Side-chain replacements in a nanobody directed at a RelE/ParE family toxin

The starting design is a 118-residue nanobody that sits against a largely helical face of its target, a type II toxin-antitoxin system RelE/ParE family toxin from Xanthomonadaceae.

Target sequence: MKPARWRPLALRDVDEAAAWYGAEGGLALELAFTKALESAVTTLMRNPAAGSSRHAVVLKLPQIRVWPLKRFPYLLFYNERATDIVIWRVLHMQRDIPAWMSAHP

Starting nanobody sequence: QVQLVESGGGLVQPGGSLRLSCAASGFNSFFYKMIWVRQAPGKGPEWIAYIVLDDIEFRDDSTKGRFTISRDNAKNTLYLQMTSLKPEDTALYYCARSRASSDEIEYRGPGTQVTVSS

The predicted pose of the binder on its target:
């Protein structure tokens, strides 16, 4: 099991998404979102290779894998390192994901 | 409803130890910045340390090395282990929550009193 490390932009992504769900559906929906995120991160800490690498070529980021959150339209972008996983972004599926990812050389 | 409830304060002699707890409910504390703050009589609030995800930062050099911050994610509970206590550590100790990337306190608990006296 590899621990997760979070990039600053990923923390901002979480803050923005959690705040948005809190405003739309109150504390219960905000809690549900963060529980879905925790479950996803726990799964990846146990099995870092589980995420799809299909976005790596399009984004020119060969190490990037993608994992969807259950019941929320969000994707978790991460890579595996020797001793940990690094969470890059937590992004809404319908947003401009290719433009955001292409800004990360 | 978001709640933060501290416990573990009390009267202790100089050189003694205490462990404070902060039970969080209504939110998943792992994704927020969880902060220990103290406020002595007649002084402003002082950030001691915080934890966000698995990262810890001390804001008060006088407590670094004597105090340890930790979190039990299964219990949604934040801890402050205090050792080598001094009279100047006498204060109301409370925990607070901010967004992971912000220093603006959103919620705080009522606090637990720590008194270090002979």
């Amino acid at each position: 099991m590899k621990p997760a490390r979070w990039r600053p932009l990923a923390l901002r992504d979480v803050d923005e998404a959690a705040a948005w769900y809190g405003a739309e559906g109150g504390l219960a929906l905000e809690l549900a979102f963060t529980k879905a995120l925790e479950s996803a991160v726990t799964t990846l800490m146990r099995n870092p290779a589980a995420g799809s690498s299909r976005h790596a070529v399009v984004l020119k980021l060969p190490q990037i894998r993608v994992w969807p959150l259950k019941r929320f339209p969000y994707l978790l972008f991460y890579n595996e390192r020797a001793t940990d996983i690094v969470i890059w972004r937590v992004l809404h599926m319908q947003r401009d994901i290719p433009a955001w990812m292409s800004a990360h050389p | 409803q978001v709640q933060l409830v501290e416990s573990g304060g009390g009267l202790v002699q100089p050189g003694g130890s205490l462990r404070l707890s902060c039970a969080a409910s209504g939110f998943n504390s792992f994704f927020y910045k969880m902060i220990w703050v103290r406020q002595a009589p007649g002084k402003g609030p002082e950030w001691i340390a915080y934890i966000v995800l698995d990262d810890i930062e001390f804001r008060d050099d006088s407590t670094k090395g004597r105090f340890t911050i930790s979190r039990d994610n299964a219990k949604n509970t934040l801890y402050l282990q205090m050792t080598s206590l001094k009279p100047e550590d006498t204060a109301l100790y409370y925990c607070a929550r901010s967004r992971a990337s912000s220093d603006e306190i959103e919620y705080r608990g009522p606090g637990t009193q720590v008194t270090v006296s002979s």

All structures and binding changes here are computational predictions, not measurements. Numbering runs sequentially along each chain and follows no antibody scheme. Residues belong to the binder unless marked as the target's.

In CDR1, F31 lies against target W6, V14, T34, L37 and E38, while N28 and Y32 hydrogen-bond to target E38 and E30, respectively. L53 in CDR2 meets target W6 and L11. In CDR3, R99 forms a salt bridge with target E30, and A100 and S101 hydrogen-bond to target D15. Framework V2 rests on target L27. Each design is built from the current lead, initially this nanobody.

From what the model says, N28M likely enhances binding. The hydrogen bond to target E38 gives way to a methionine lying along target L31, T34, K35 and E38. Its flexible, nonpolar side chain probably suits the carbon-rich parts of this helix. The design becomes the current lead.

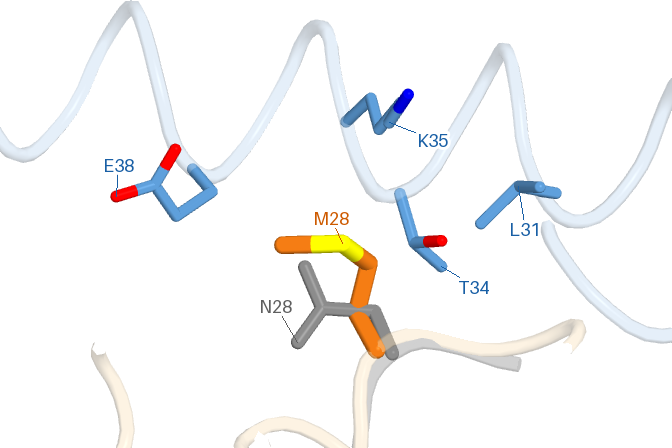
N28M, with the old side chain in gray, the new in orange, and target L31, T34, K35 and E38 in blue. The close-ups each come from a single predicted structure, whose polar contacts are dashed; only those that persist from model to model count as bonds in the text.

With F31L in place, the binder is predicted to hold the target much more loosely. Phenylalanine reaches target W6, T34, L37 and E38, whereas leucine retains only the threonine. A new salt bridge from D55 to target R5 apparently cannot make up for the missing ring.

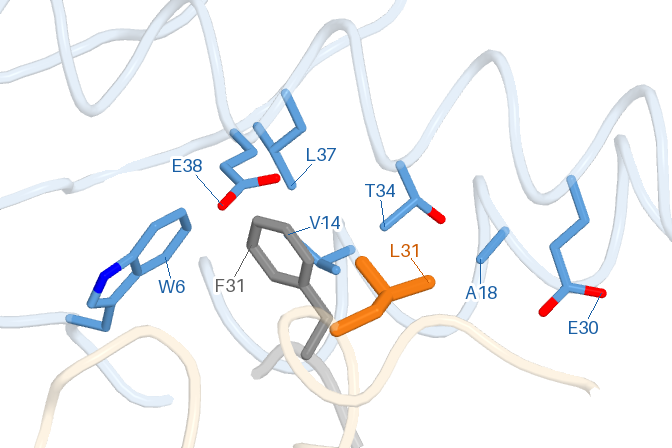
F31L among target W6, V14, T34, L37 and E38.

The D54Y design, set against the current lead, is a weaker predicted binder. This CDR2 aspartate only grazes target A4, and tyrosine adds just a glancing contact with target M45. These contacts do not explain the decline.

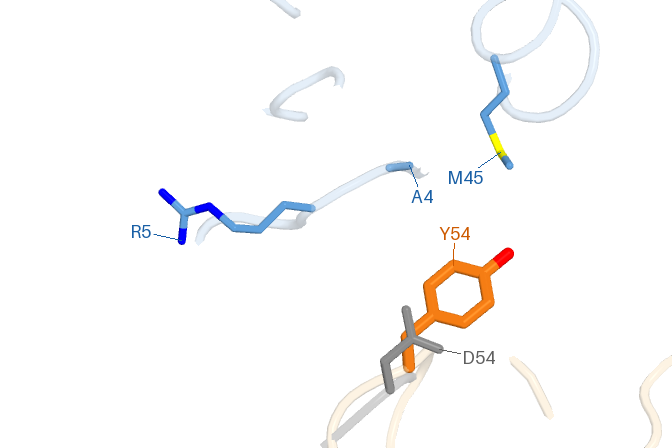
D54Y near target A4, R5 and M45.

According to the model, Y32F likely diminishes binding greatly. The replacement removes the hydroxyl that bonds to target E30, and the binder can no longer be placed reliably. The ring alone seems insufficient beside this carboxylate.

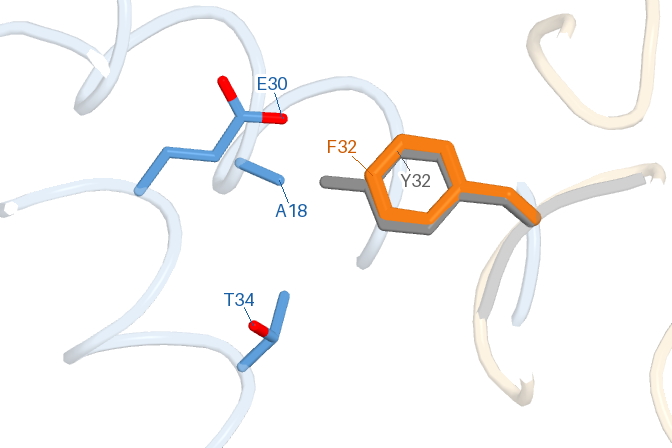
Y32F laid onto the earlier pose, with target A18, E30 and T34.

Once L53G is made, the binder is expected to bind much more tightly. Leucine leans on target W6 and L11, while glycine merely skims the latter. A100 settles against target D15, although F31 loses target E38 and S101 loses its backbone hydrogen bond. Removing bulk may let the neighboring loops seat better. The current lead now carries N28M+L53G.

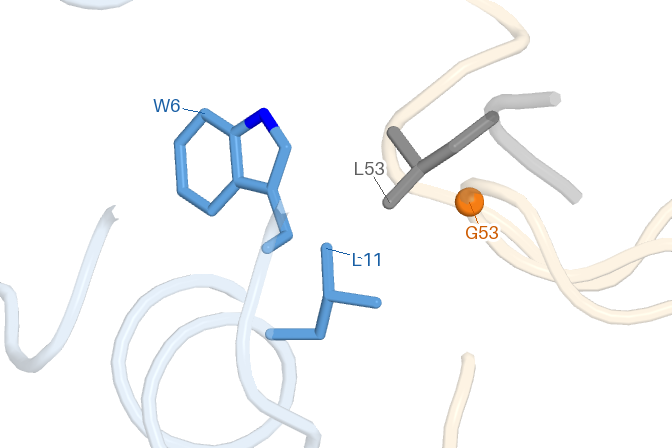
L53G beside target W6 and L11.

Compared with the current lead, A100R is a far weaker binder in the model. Arginine keeps alanine's backbone bond to target D15 and reaches target L11, but S101 loses its hydrogen bond and M28 leaves target L31. Despite the complementary charge, so long a side chain may crowd the site.

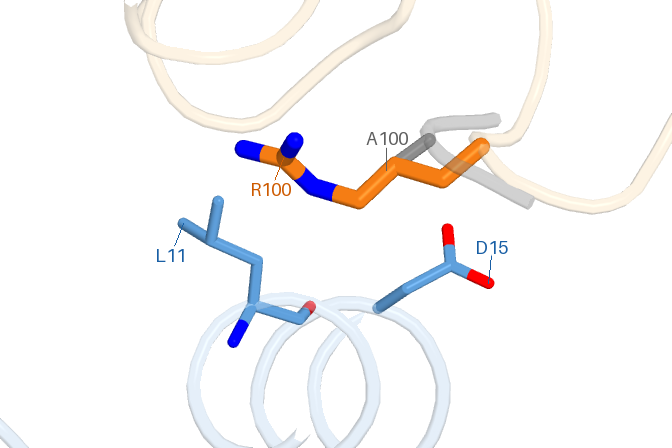
A100R with target L11 and D15.

The model suggests that R99G sharply reduces binding. Arginine stretches over target D15 and A19 and pairs with target E30. Glycine offers neither reach nor charge, may make the loop floppier, and yields no dependable pose.

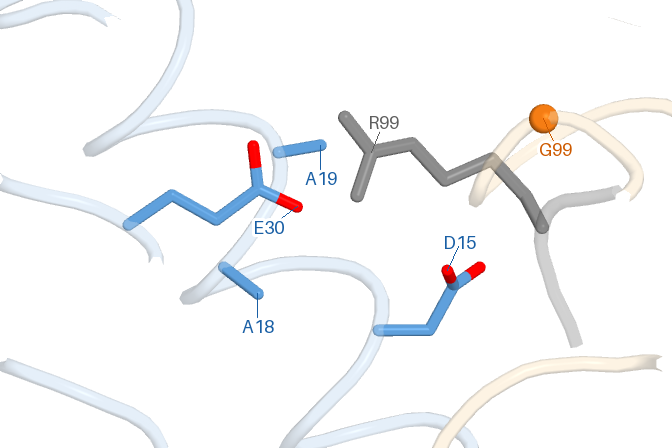
R99G laid onto the earlier pose, with target D15, A18, A19 and E30.

With R97S, predicted binding is much looser. In the current lead, this CDR3 arginine also forms a salt bridge with target E30, whereas serine makes no lasting contact. V2 slips off target L27 and M28 off target L31 and T34, suggesting that the bridge steadies the binder along that helix.

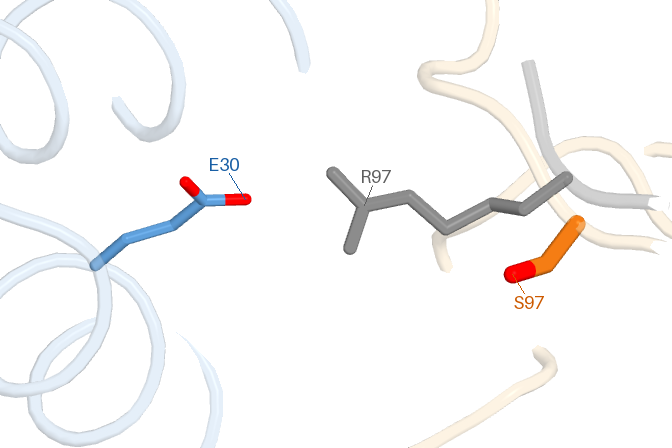
R97S and target E30.

The D54L+S101I design is a far weaker predicted binder than the current lead. Position 54 loses its faint contact with target A4 and R5, and isoleucine cannot reproduce the serine's hydrogen bond to target D15. That loss is a plausible cause, though the two effects cannot be separated.

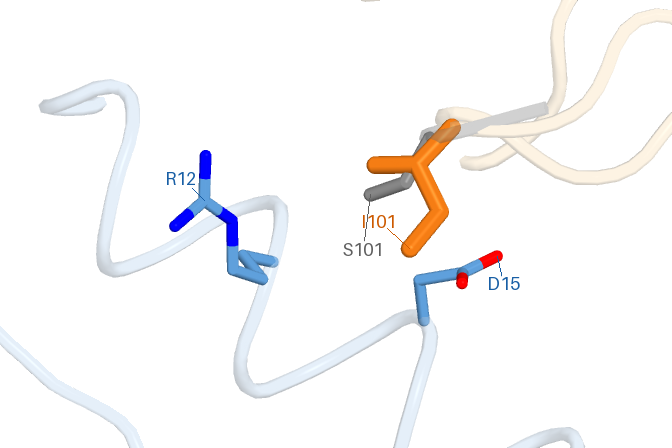
S101I near target R12 and D15.

By the model's account, G26L+A100N likely diminishes binding considerably. Position 26 brushes target L31 as before. Asparagine keeps the backbone bond to target D15, adds a side-chain bond to it and touches target L11, but M28 loses target L31, T34 and K35. Disturbing M28 may outweigh the gains, and either replacement could be responsible.

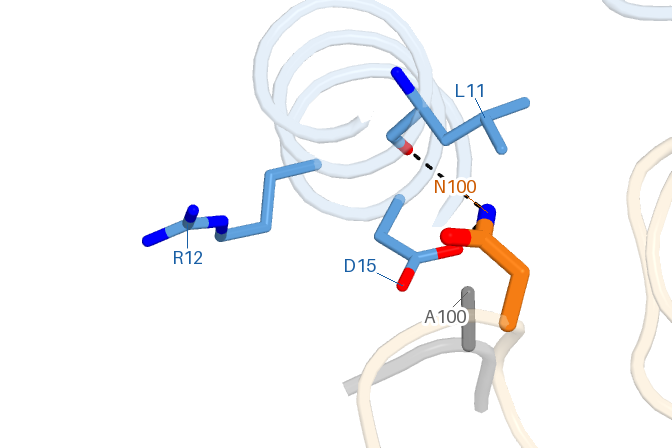
A100N with target L11, R12 and D15.

When F31L is made in the lead that now carries G53, the binder is again predicted to bind far more loosely. The ring had covered target W6, V14, T34 and L37, and leucine gives no trustworthy placement. In both backgrounds, hydrophobicity alone seems insufficient for this patch.

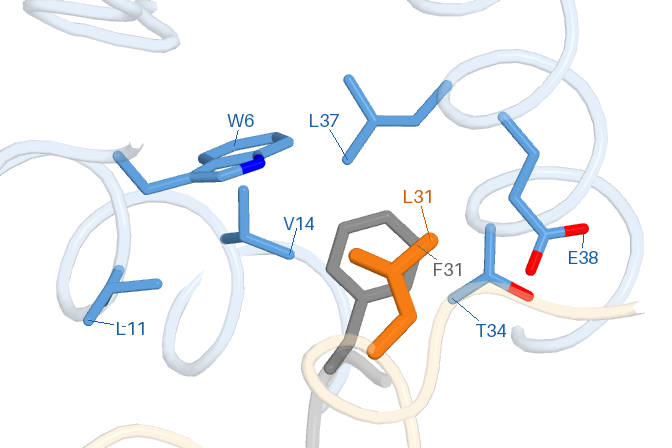
F31L among target W6, L11, V14, T34, L37 and E38.

Set against the current lead, R99Y is computed to be a much weaker binder, with no settled pose. Tyrosine is large but cannot form arginine's salt bridge with target E30. Together with the glycine result, this suggests a need for positive charge on a long side chain.

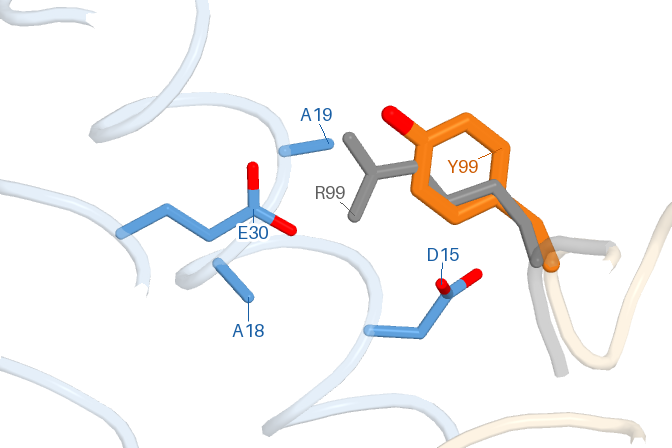
R99Y laid onto the earlier pose, with target D15, A18, A19 and E30.

The model indicates that G26F+R99D likely weakens binding severely. Its pose is uncertain. G26 had only skimmed target L31, while aspartate would put a negative charge where arginine met target D15 and E30. Repulsion is plausible, but the added phenylalanine may contribute.

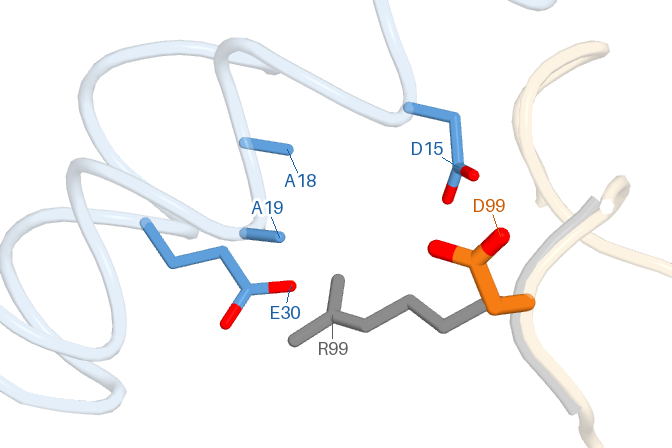
R99D laid onto the earlier pose, with target D15, A18, A19 and E30.

With F31L+Y32K, the binder is expected to hold the target far less tightly. Both the ring beside target W6 and the hydroxyl bonded to target E30 are gone, and no reliable pose emerges. Lysine could in principle pair with that glutamate, but it does not rescue F31L.

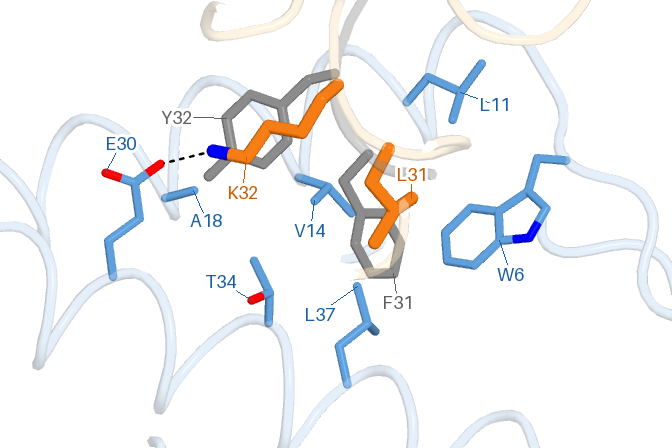
F31L+Y32K with target W6, V14, E30, T34 and L37.

The G53K design is a much weaker predicted binder than the current lead. Lysine restores the contacts with target W6 and L11 that leucine made and glycine gave up, while A100 no longer nestles against target D15. Two chemically different side chains thus behave alike, pointing to bulk as the problem.

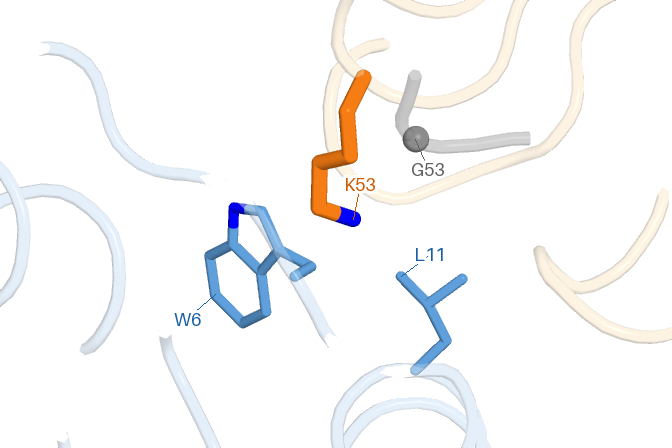
G53K beside target W6 and L11.

From what the model says, F30W likely reduces binding greatly. Either ring at this CDR1 position rests on target W6, but with tryptophan, A100 loses its snug fit against target D15. The larger ring may hinder CDR3 seating, although this modest contact change hardly explains so large a drop.

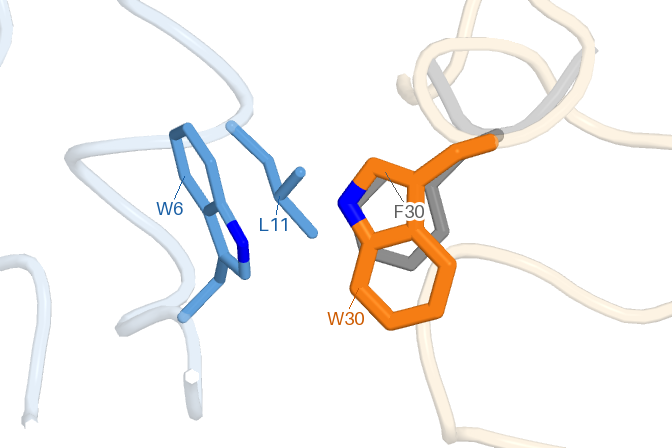
F30W near target W6 and L11.

Once F27Y is introduced, modelled binding is much looser. Phenylalanine scarcely reaches target L31, whereas tyrosine lies against target L31 and K35 and hydrogen-bonds to target E38. However, the binder shifts, drawing V2 off target L27 and M28 off target L31 and T34. The new contacts seem to cost a better overall fit.

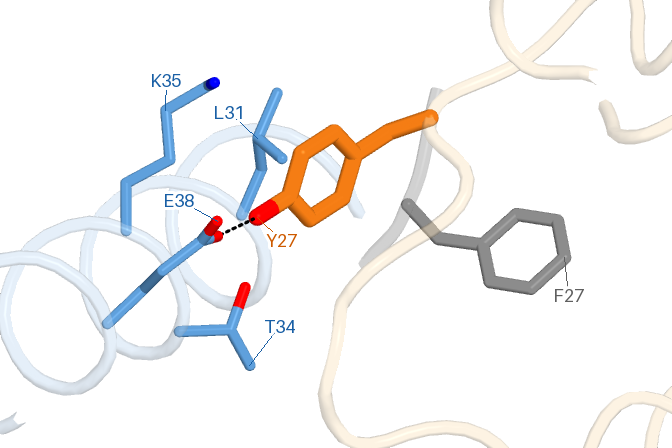
F27Y with target L31, T34, K35 and E38.

The I56V+A100V design, set against the current lead, is a stronger predicted binder. Position 56 in CDR2 has no persistent contact before or after, and V100 preserves alanine's backbone bond and close fit to target D15. Valine may add a little surface without crowding, but the contacts neither explain the gain nor assign it to one replacement. Both are kept.

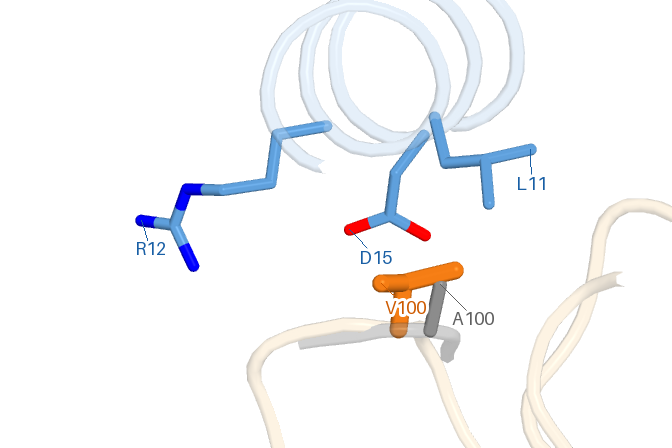
A100V with target L11, R12 and D15.

The best design overall is N28M+L53G+I56V+A100V, which has a confidently modelled interface and is predicted to bind far more strongly than the starting nanobody.

Final nanobody sequence: QVQLVESGGGLVQPGGSLRLSCAASGFMSFFYKMIWVRQAPGKGPEWIAYIVGDDVEFRDDSTKGRFTISRDNAKNTLYLQMTSLKPEDTALYYCARSRVSSDEIEYRGPGTQVTVSS

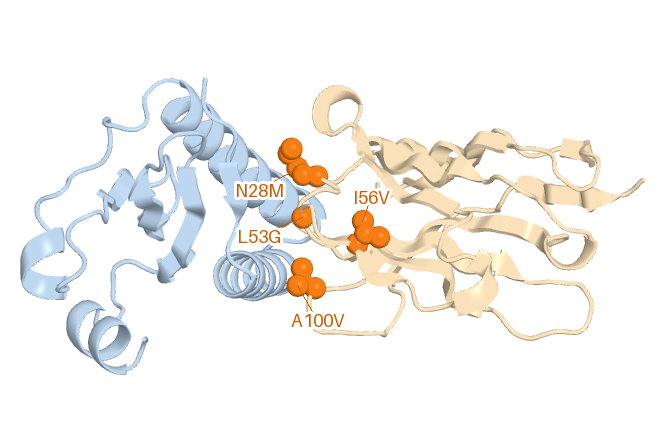
The final complex, with the target pale blue, the binder pale orange and side chains that differ from the start as orange spheres.

Against this target, the predictions favor a nonpolar CDR1 surface beside a set of polar anchors. Methionine at 28 follows the target helix from L31 to E38, phenylalanine at 31 covers target W6, V14, T34 and L37, and phenylalanine at 30 flanks target W6. Target E30 is best served by arginines at 97 and 99 together with the hydroxyl of Y32. Near target D15, the favored arrangement is a compact residue at 100, bonding through its backbone, with serine retained at 101. Position 53 does best as glycine.

The predictions disfavor removing any partner of target E30, exchanging the ring at 31 for leucine, and adding bulk at 30, 53 or 54. They also disfavor new contacts that come with pulling M28 from its place on the helix, as with tyrosine at 27 or arginine at 100.